The starting design was a nanobody (VHH) modelled against a DUF2267 domain-containing protein from an unclassified Nitrospirota bacterium.

Target sequence: MKYDDFAQFVKERTRFRSDEDANRAISSVIELLGQRISSSQAVDIAAALPPEVRPYLMQRVQTPEAEPFALEKFLSAVGERTGVDRAAAGEQARAVLSVVGEWLPREELRDTLAQLPNEMRGFFEWMKKAA

Starting nanobody: QVQLQESGGGLVQPGGSLRLSCAASGRTFRFDPMGWFRQAPGKGREFVASINALGHSTDYTDSVKGRFTISRDNAKNTMYLQMNNLKPEDTATYYCARPDFLGGLGPGDVELHWGQGTQVTVSS

Computed backbone of the complex, before any changes:
């Protein structure tokens, strides 16, 4: 899958004003995702993602959890990296992670979600919850 | 503005088959995942099946696995649900759904756009 296709899907799901803003959101969200999963899981999902995003996914060592993971800390980190407020960071995270969830094979998505807090699952599996 | 129209419902005997269609209009269909939901009398809407935008990743509720197949034709802006080996418990109004990703701020905030529904009745 080419990066330009991945980025276009992300752009259709948010209000980015430029390609540079979309690229920054993609790199920021994927890098932060990589901090929350094991190195072996990052390798596994990197194969399903465009080559251009793999360095962001692979740059981080998984951080041990010293306290319960909170969605607000994740979104604050997105906002700091992209220079936006909490509401816009939420839009960026949804746009990127929903496309990641669609690109991943079912097994890899399941294994990734097993390493993330339940409050993060809605970014990836939003269709089922509407029931 | 997103518009969805289901068709293909009807009355069928147990063990029979139906093919539902969902024609989509408005913004570009190929960028959106799509889903089928159903609502039996006296119950809430429940998830049936979903398909990603590229058409190669699908999901199903357990009760329909092996019997129902979701598919899409992006050139025709249409999603399908092939329903085989139908059972009386499959009787419901079936709705197609399309997400609106611009309306939410976090997980669980995605609004869905719904079609009008098509009735499937499996009479014993």

Numbering runs sequentially along each chain, without an antibody scheme. The nanobody sat on a mostly helical surface. In CDR1, Phe31 lay against target Gln8, Phe9 and Glu12, while CDR2 hydrogen-bonded to target Glu102 and Arg106. In CDR3, Phe101 touched target Arg13 and Trp126, and Pro107 met target Leu71, Gly122 and Phe123. Framework Phe37 and Phe47 covered the target's C-terminal loop around Met127.

All structures and effects here were computed, not measured, with each model judged at its binding interface. Each mutant was compared with the reference, meaning the best design up to that point.

Phe31→Leu with Phe101→Met was expected to weaken the complex greatly. The mutant could not be placed reliably on the target, so its contacts were unknown. Removing both aromatic rings near the target's first helix may have cost the binder its footing, although neither replacement was tested alone.

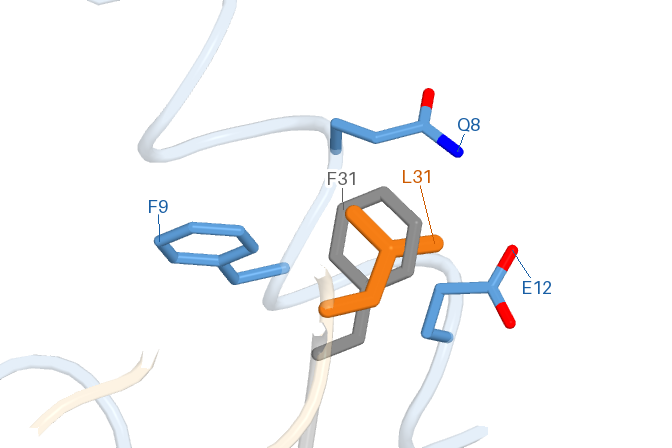
Phe31→Leu beside target Gln8, Phe9 and Glu12, with the old side chain gray, the new one orange and target residues blue. Each close-up shows one of several predicted models, with close polar atoms joined by dashes; the text follows the consensus of the predictions, so the two can differ.

Pro33→Val with Asp109→Ser showed a loss in predicted affinity. Val33 kept proline's contacts with target Glu102 and Trp126 and added Met127, and the Ser109 backbone hydrogen-bonded to target Arg94. However, binder Ala53 lost its backbone bond to target Glu102. The rigid proline may have helped position the neighboring loop.

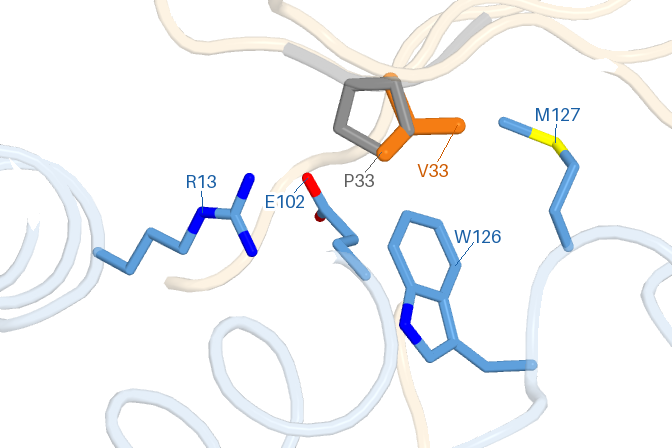
Pro33→Val among target Arg13, Glu102, Trp126 and Met127.

According to the prediction, Leu102→Glu made the binder about as good as before at holding the target. Leucine had rested on target Thr14 and Arg15, with a backbone bond to the latter. Glutamate gave these up for a salt bridge to target Arg17, apparently an even trade.

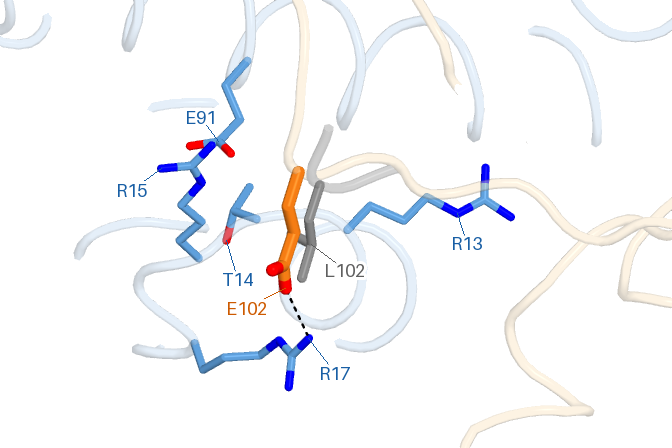
Leu102→Glu near target Thr14, Arg15 and Arg17.

The calculations indicated that Phe101→Ile with Leu102→Tyr disfavored complex formation. Ile101 touched target Glu12 and Arg13 but no longer Trp126, and Tyr102 stayed against target Arg15 without the backbone bond. Isoleucine was probably too short to span the gap that the ring had filled.

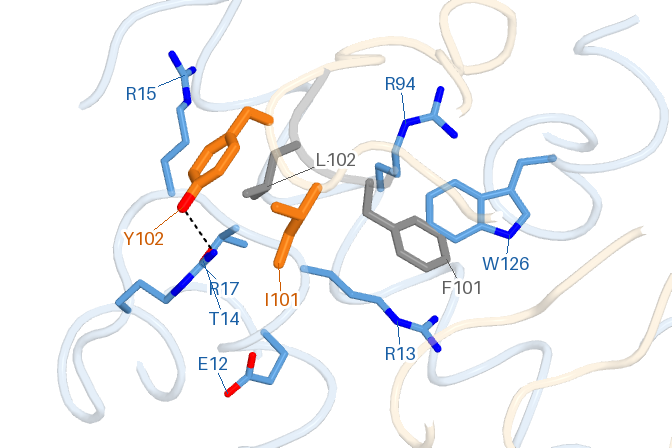
Phe101→Ile and Leu102→Tyr with target Glu12, Arg13, Arg15 and Trp126.

With Phe31→Glu, Ala53→Lys and Pro107→Ile, affinity was predicted to decrease. Glu31 only grazed target Glu12, a like charge, where the ring had lain along the helix. Lys53 gained a salt bridge to that glutamate, and Ile107 met target Leu75, Gly90 and Phe123. The whole binder shifted, so losing the ring was only one plausible cause.

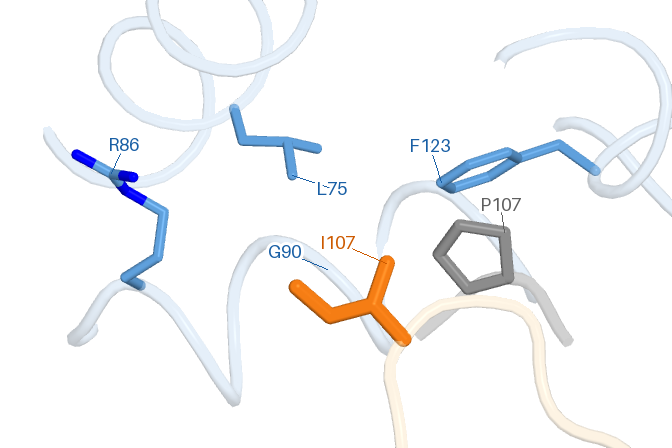
Pro107→Ile near target Leu75, Gly90 and Phe123, with the old binder overlaid on the new pose.

Phe101→Ile with Asp109→Ser was expected to weaken the complex. Ile101 again kept target Arg13 and lost Trp126, while Ser109 made no lasting contact. Seeing the same loss alongside a different replacement strengthened the case for a ring at position 101.

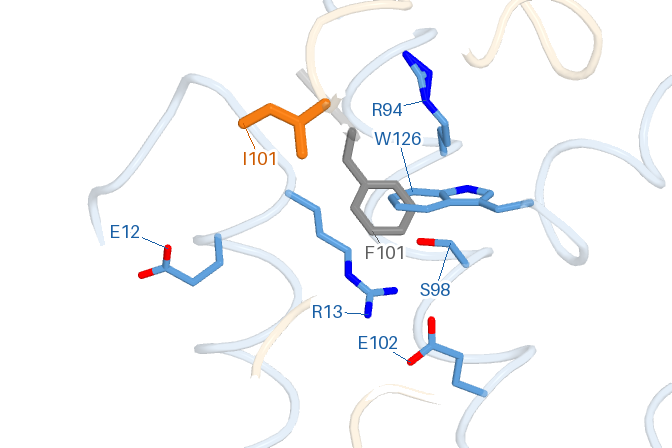
Phe101→Ile among target Arg13, Arg94, Ser98 and Trp126.

Gly108→Asp gave essentially no change in predicted affinity. A glancing contact with target Lys129 became a salt bridge. Such pairs often gain little at a protein surface, where water already satisfies both charges.

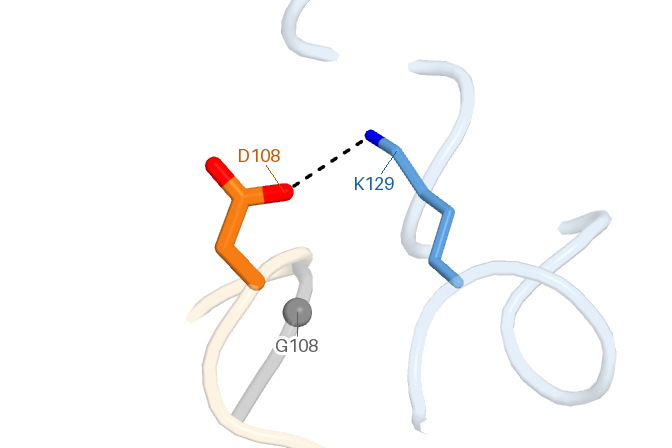
Gly108→Asp beside target Lys129.

In the prediction, Leu105→Arg left the binder's hold much the same. Leucine had only skimmed the target helix from Arg86 to Arg94, and arginine found no stable partner, so there was probably little to lose.

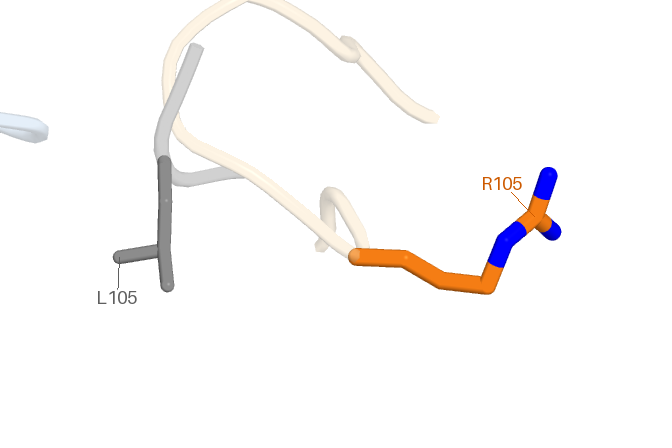
Leu105→Arg, with the old binder overlaid on the new pose and no target residue near enough to draw.

Leu54→Met with Val110→Tyr was calculated to be roughly neutral toward complex formation. Tyr110 kept valine's contacts with target Arg94 and Trp126 and hydrogen-bonded to the backbone of target Phe123. Possibly offsetting this, Met54 lost touch with target Trp103, and binder Asp59 lost its salt bridge to target Lys128.

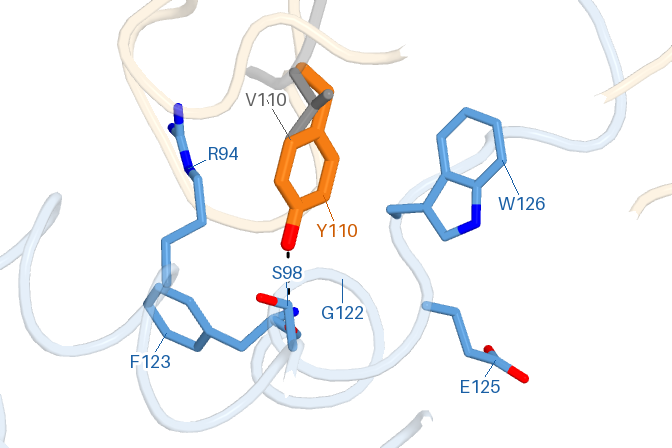
Val110→Tyr with target Arg94, Phe123 and Trp126.

Given Phe31→Tyr, Asn52→Arg and Leu105→Pro, modelled affinity more or less stayed put. Tyr31 reproduced the phenylalanine's contacts, suggesting that either ring suited the site, and Pro105 had no steady partner. Arg52 extended asparagine's hydrogen bonding from the backbone of target Glu102 to those of Gly101 and Leu104, without evident net benefit.

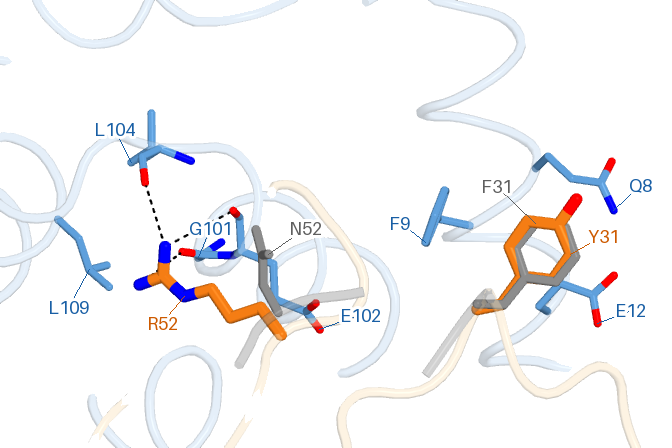
Phe31→Tyr and Asn52→Arg with target Phe9, Glu12, Gly101, Glu102 and Leu104.

Ala53→Ser, Asp59→Ile and Leu102→Ser together were expected to leave the complex about unchanged. Ser53 added a hydrogen bond to target Glu102, while Ile59 gave up the bridge to target Lys128 and Ser102 let go of target Thr14 and Arg15. Either those contacts mattered little or the gains balanced them.

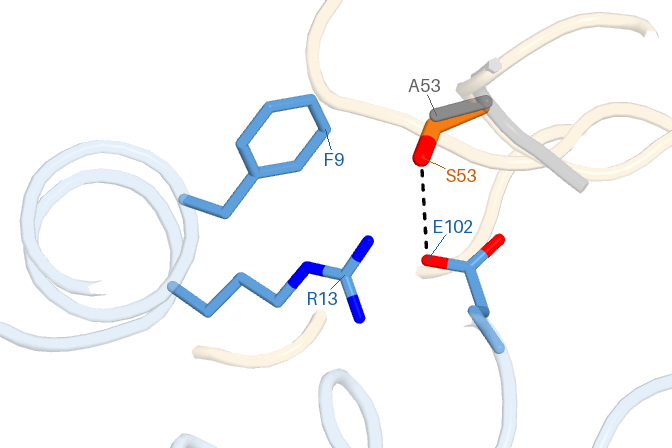
Ala53→Ser near target Phe9, Arg13 and Glu102.

Leu54→Thr with Asp59→Gln brought a loss in computed affinity. Thr54 kept target Trp103 but lost Met1 and Phe9, and Gln59 merely brushed target Arg106. Backbone bonds from binder Ala53 and Thr58 also disappeared. Since the previous mutant had tolerated losing the Asp59 salt bridge, a polar threonine in a hydrophobic patch seemed the likelier cause.

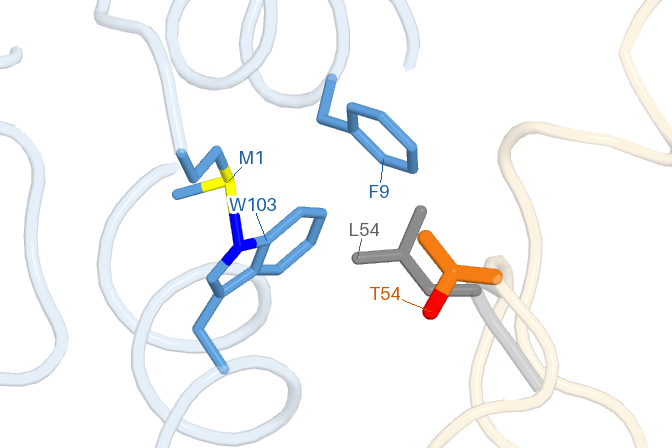
Leu54→Thr beside target Met1, Phe9 and Trp103.

According to the prediction, Leu112→Ile made the binder neither clearly better nor worse at holding the target. The side chain stayed on target Ala130 and exchanged Met127 for Trp126, one hydrophobic neighbor for another.

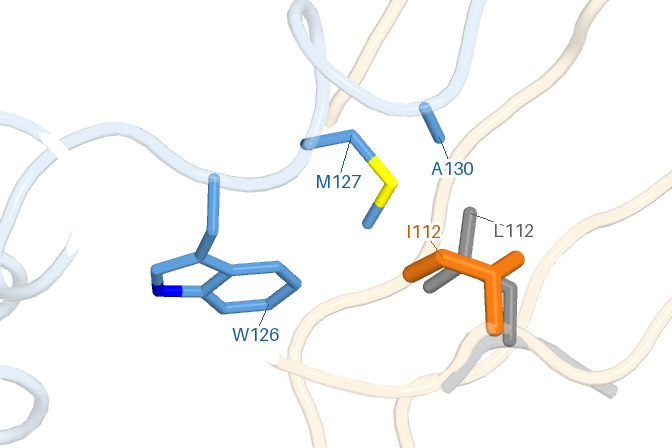
Leu112→Ile with target Trp126, Met127 and Ala130.

The calculations found Asn52→Trp about neutral toward complex formation. Tryptophan still leaned on target Glu102 but lacked asparagine's hydrogen bond. A new backbone bond from binder Leu54 to that glutamate may have compensated. The starting design remained the reference.

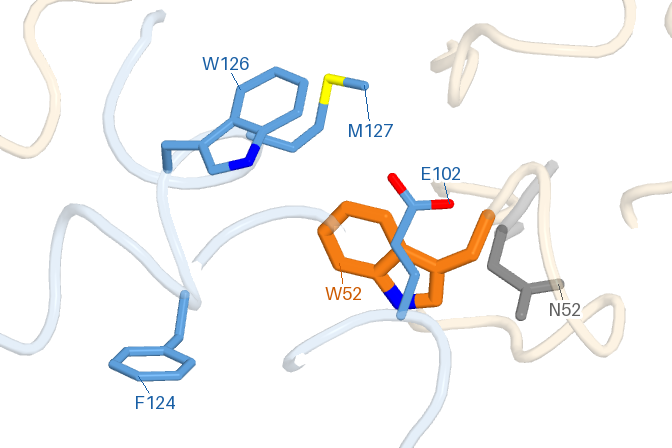
Asn52→Trp near target Glu102, Phe124, Trp126 and Met127.

With Asp32→Trp and Gly106→Arg, affinity was predicted to increase, and this mutant became the reference. Asp32 had lacked a stable contact, whereas Trp32 lay against target Arg13. Binder Arg106 simply kept glycine's backbone bond to target Arg94. An indole ring makes a good partner for arginine, which pointed to Trp32, but the two replacements were never separated.

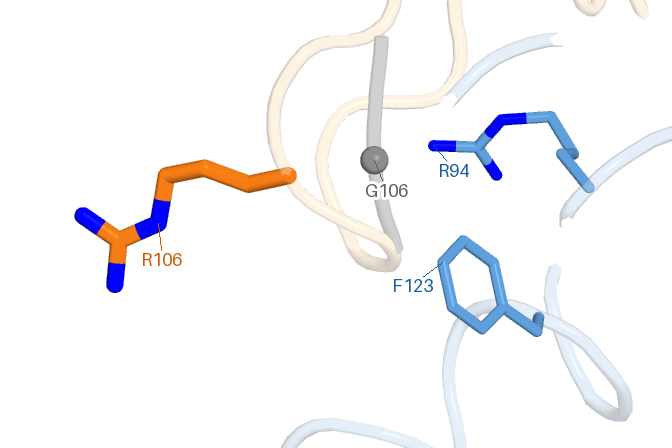
Gly106→Arg beside target Arg94 and Phe123.

Gly35→Ser with Phe101→Pro was expected to weaken the complex relative to the new reference. There, Phe101 had touched target Arg13, Arg94, Ser98 and Trp126, whereas proline scarcely reached Arg13. Position 35 only grazed target Met127 either way, so the missing ring was the more probable explanation. Neither replacement was kept.

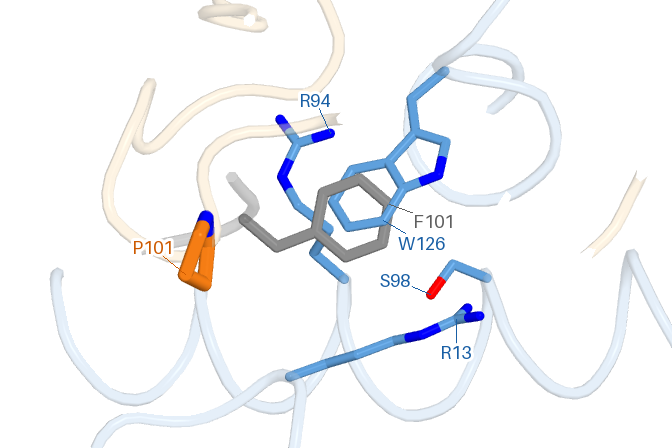
Phe101→Pro among target Arg13, Arg94, Ser98 and Trp126.

Asp59→Asn, Gly104→Phe and Leu112→Phe gave a gain in predicted affinity, and all were carried forward. Where glycine had hardly met the target, Phe104 settled against its Leu75, Ala87, Gly90 and Phe123. Phe112 covered target Trp126 and Met127 as well as Ala130, and Asn59 traded the bridge to target Lys128 for a hydrogen bond to target Arg106. Burying more nonpolar surface plausibly drove the gain, though the individual shares were unknown.

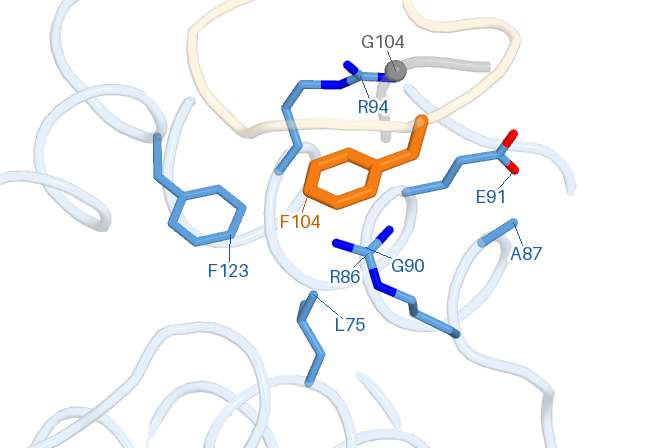
Gly104→Phe with target Leu75, Ala87, Gly90 and Phe123.

According to the prediction, Leu54→Val made that reference better at holding the target, and it was kept. Leucine had by then been resting only on target Phe9. Valine touched target Phe9, Glu102 and Trp103, and its backbone bonded to that glutamate. A compact side chain probably let the loop sit closer than leucine or methionine had, while staying nonpolar, unlike the similarly shaped threonine.

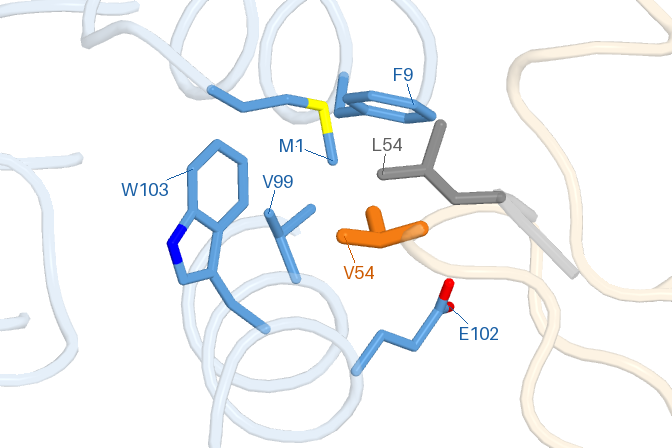
Leu54→Val among target Phe9, Val99, Glu102 and Trp103.

This mutant was the best design overall, with a confidently modelled interface and far better predicted binding than the start. It carried Asp32→Trp, Leu54→Val, Asp59→Asn, Gly104→Phe, Gly106→Arg and Leu112→Phe.

Final nanobody: QVQLQESGGGLVQPGGSLRLSCAASGRTFRFWPMGWFRQAPGKGREFVASINAVGHSTNYTDSVKGRFTISRDNAKNTMYLQMNNLKPEDTATYYCARPDFLGFLRPGDVEFHWGQGTQVTVSS

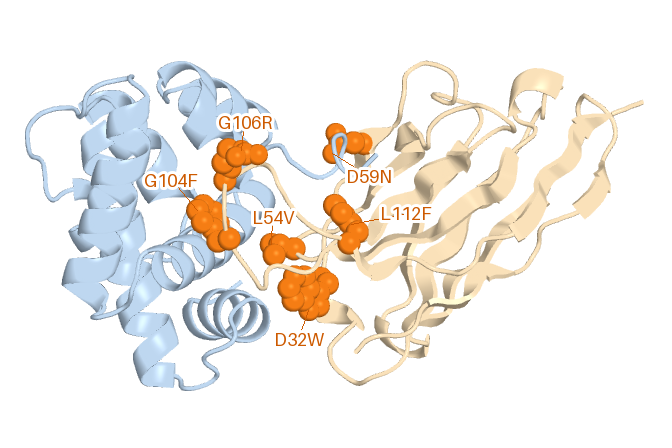
The final complex, with the target pale blue, the binder pale orange and side chains that differ from the start as orange spheres.

Against this target, the predictions favored broad aromatic contact. That meant keeping binder Phe101 between target Arg13 and Trp126, and a phenylalanine or tyrosine at binder position 31 against the first helix. The improved combinations added Trp32 on target Arg13, Phe104 by target Leu75 and Phe123, and Phe112 on the C-terminal loop that framework Phe37 and Phe47 also covered. At binder position 54, a small, nonpolar valine was the only replacement to help on its own. Backbone hydrogen bonds to target Arg94 and Glu102 persisted in every reference.

The predictions disfavored combinations that removed the ring at binder position 31 or 101, put threonine at 54, or replaced Pro33. Binder positions 52, 102, 105 and 108 tolerated quite different side chains, but new salt bridges or side-chain hydrogen bonds alone brought no clear predicted gain.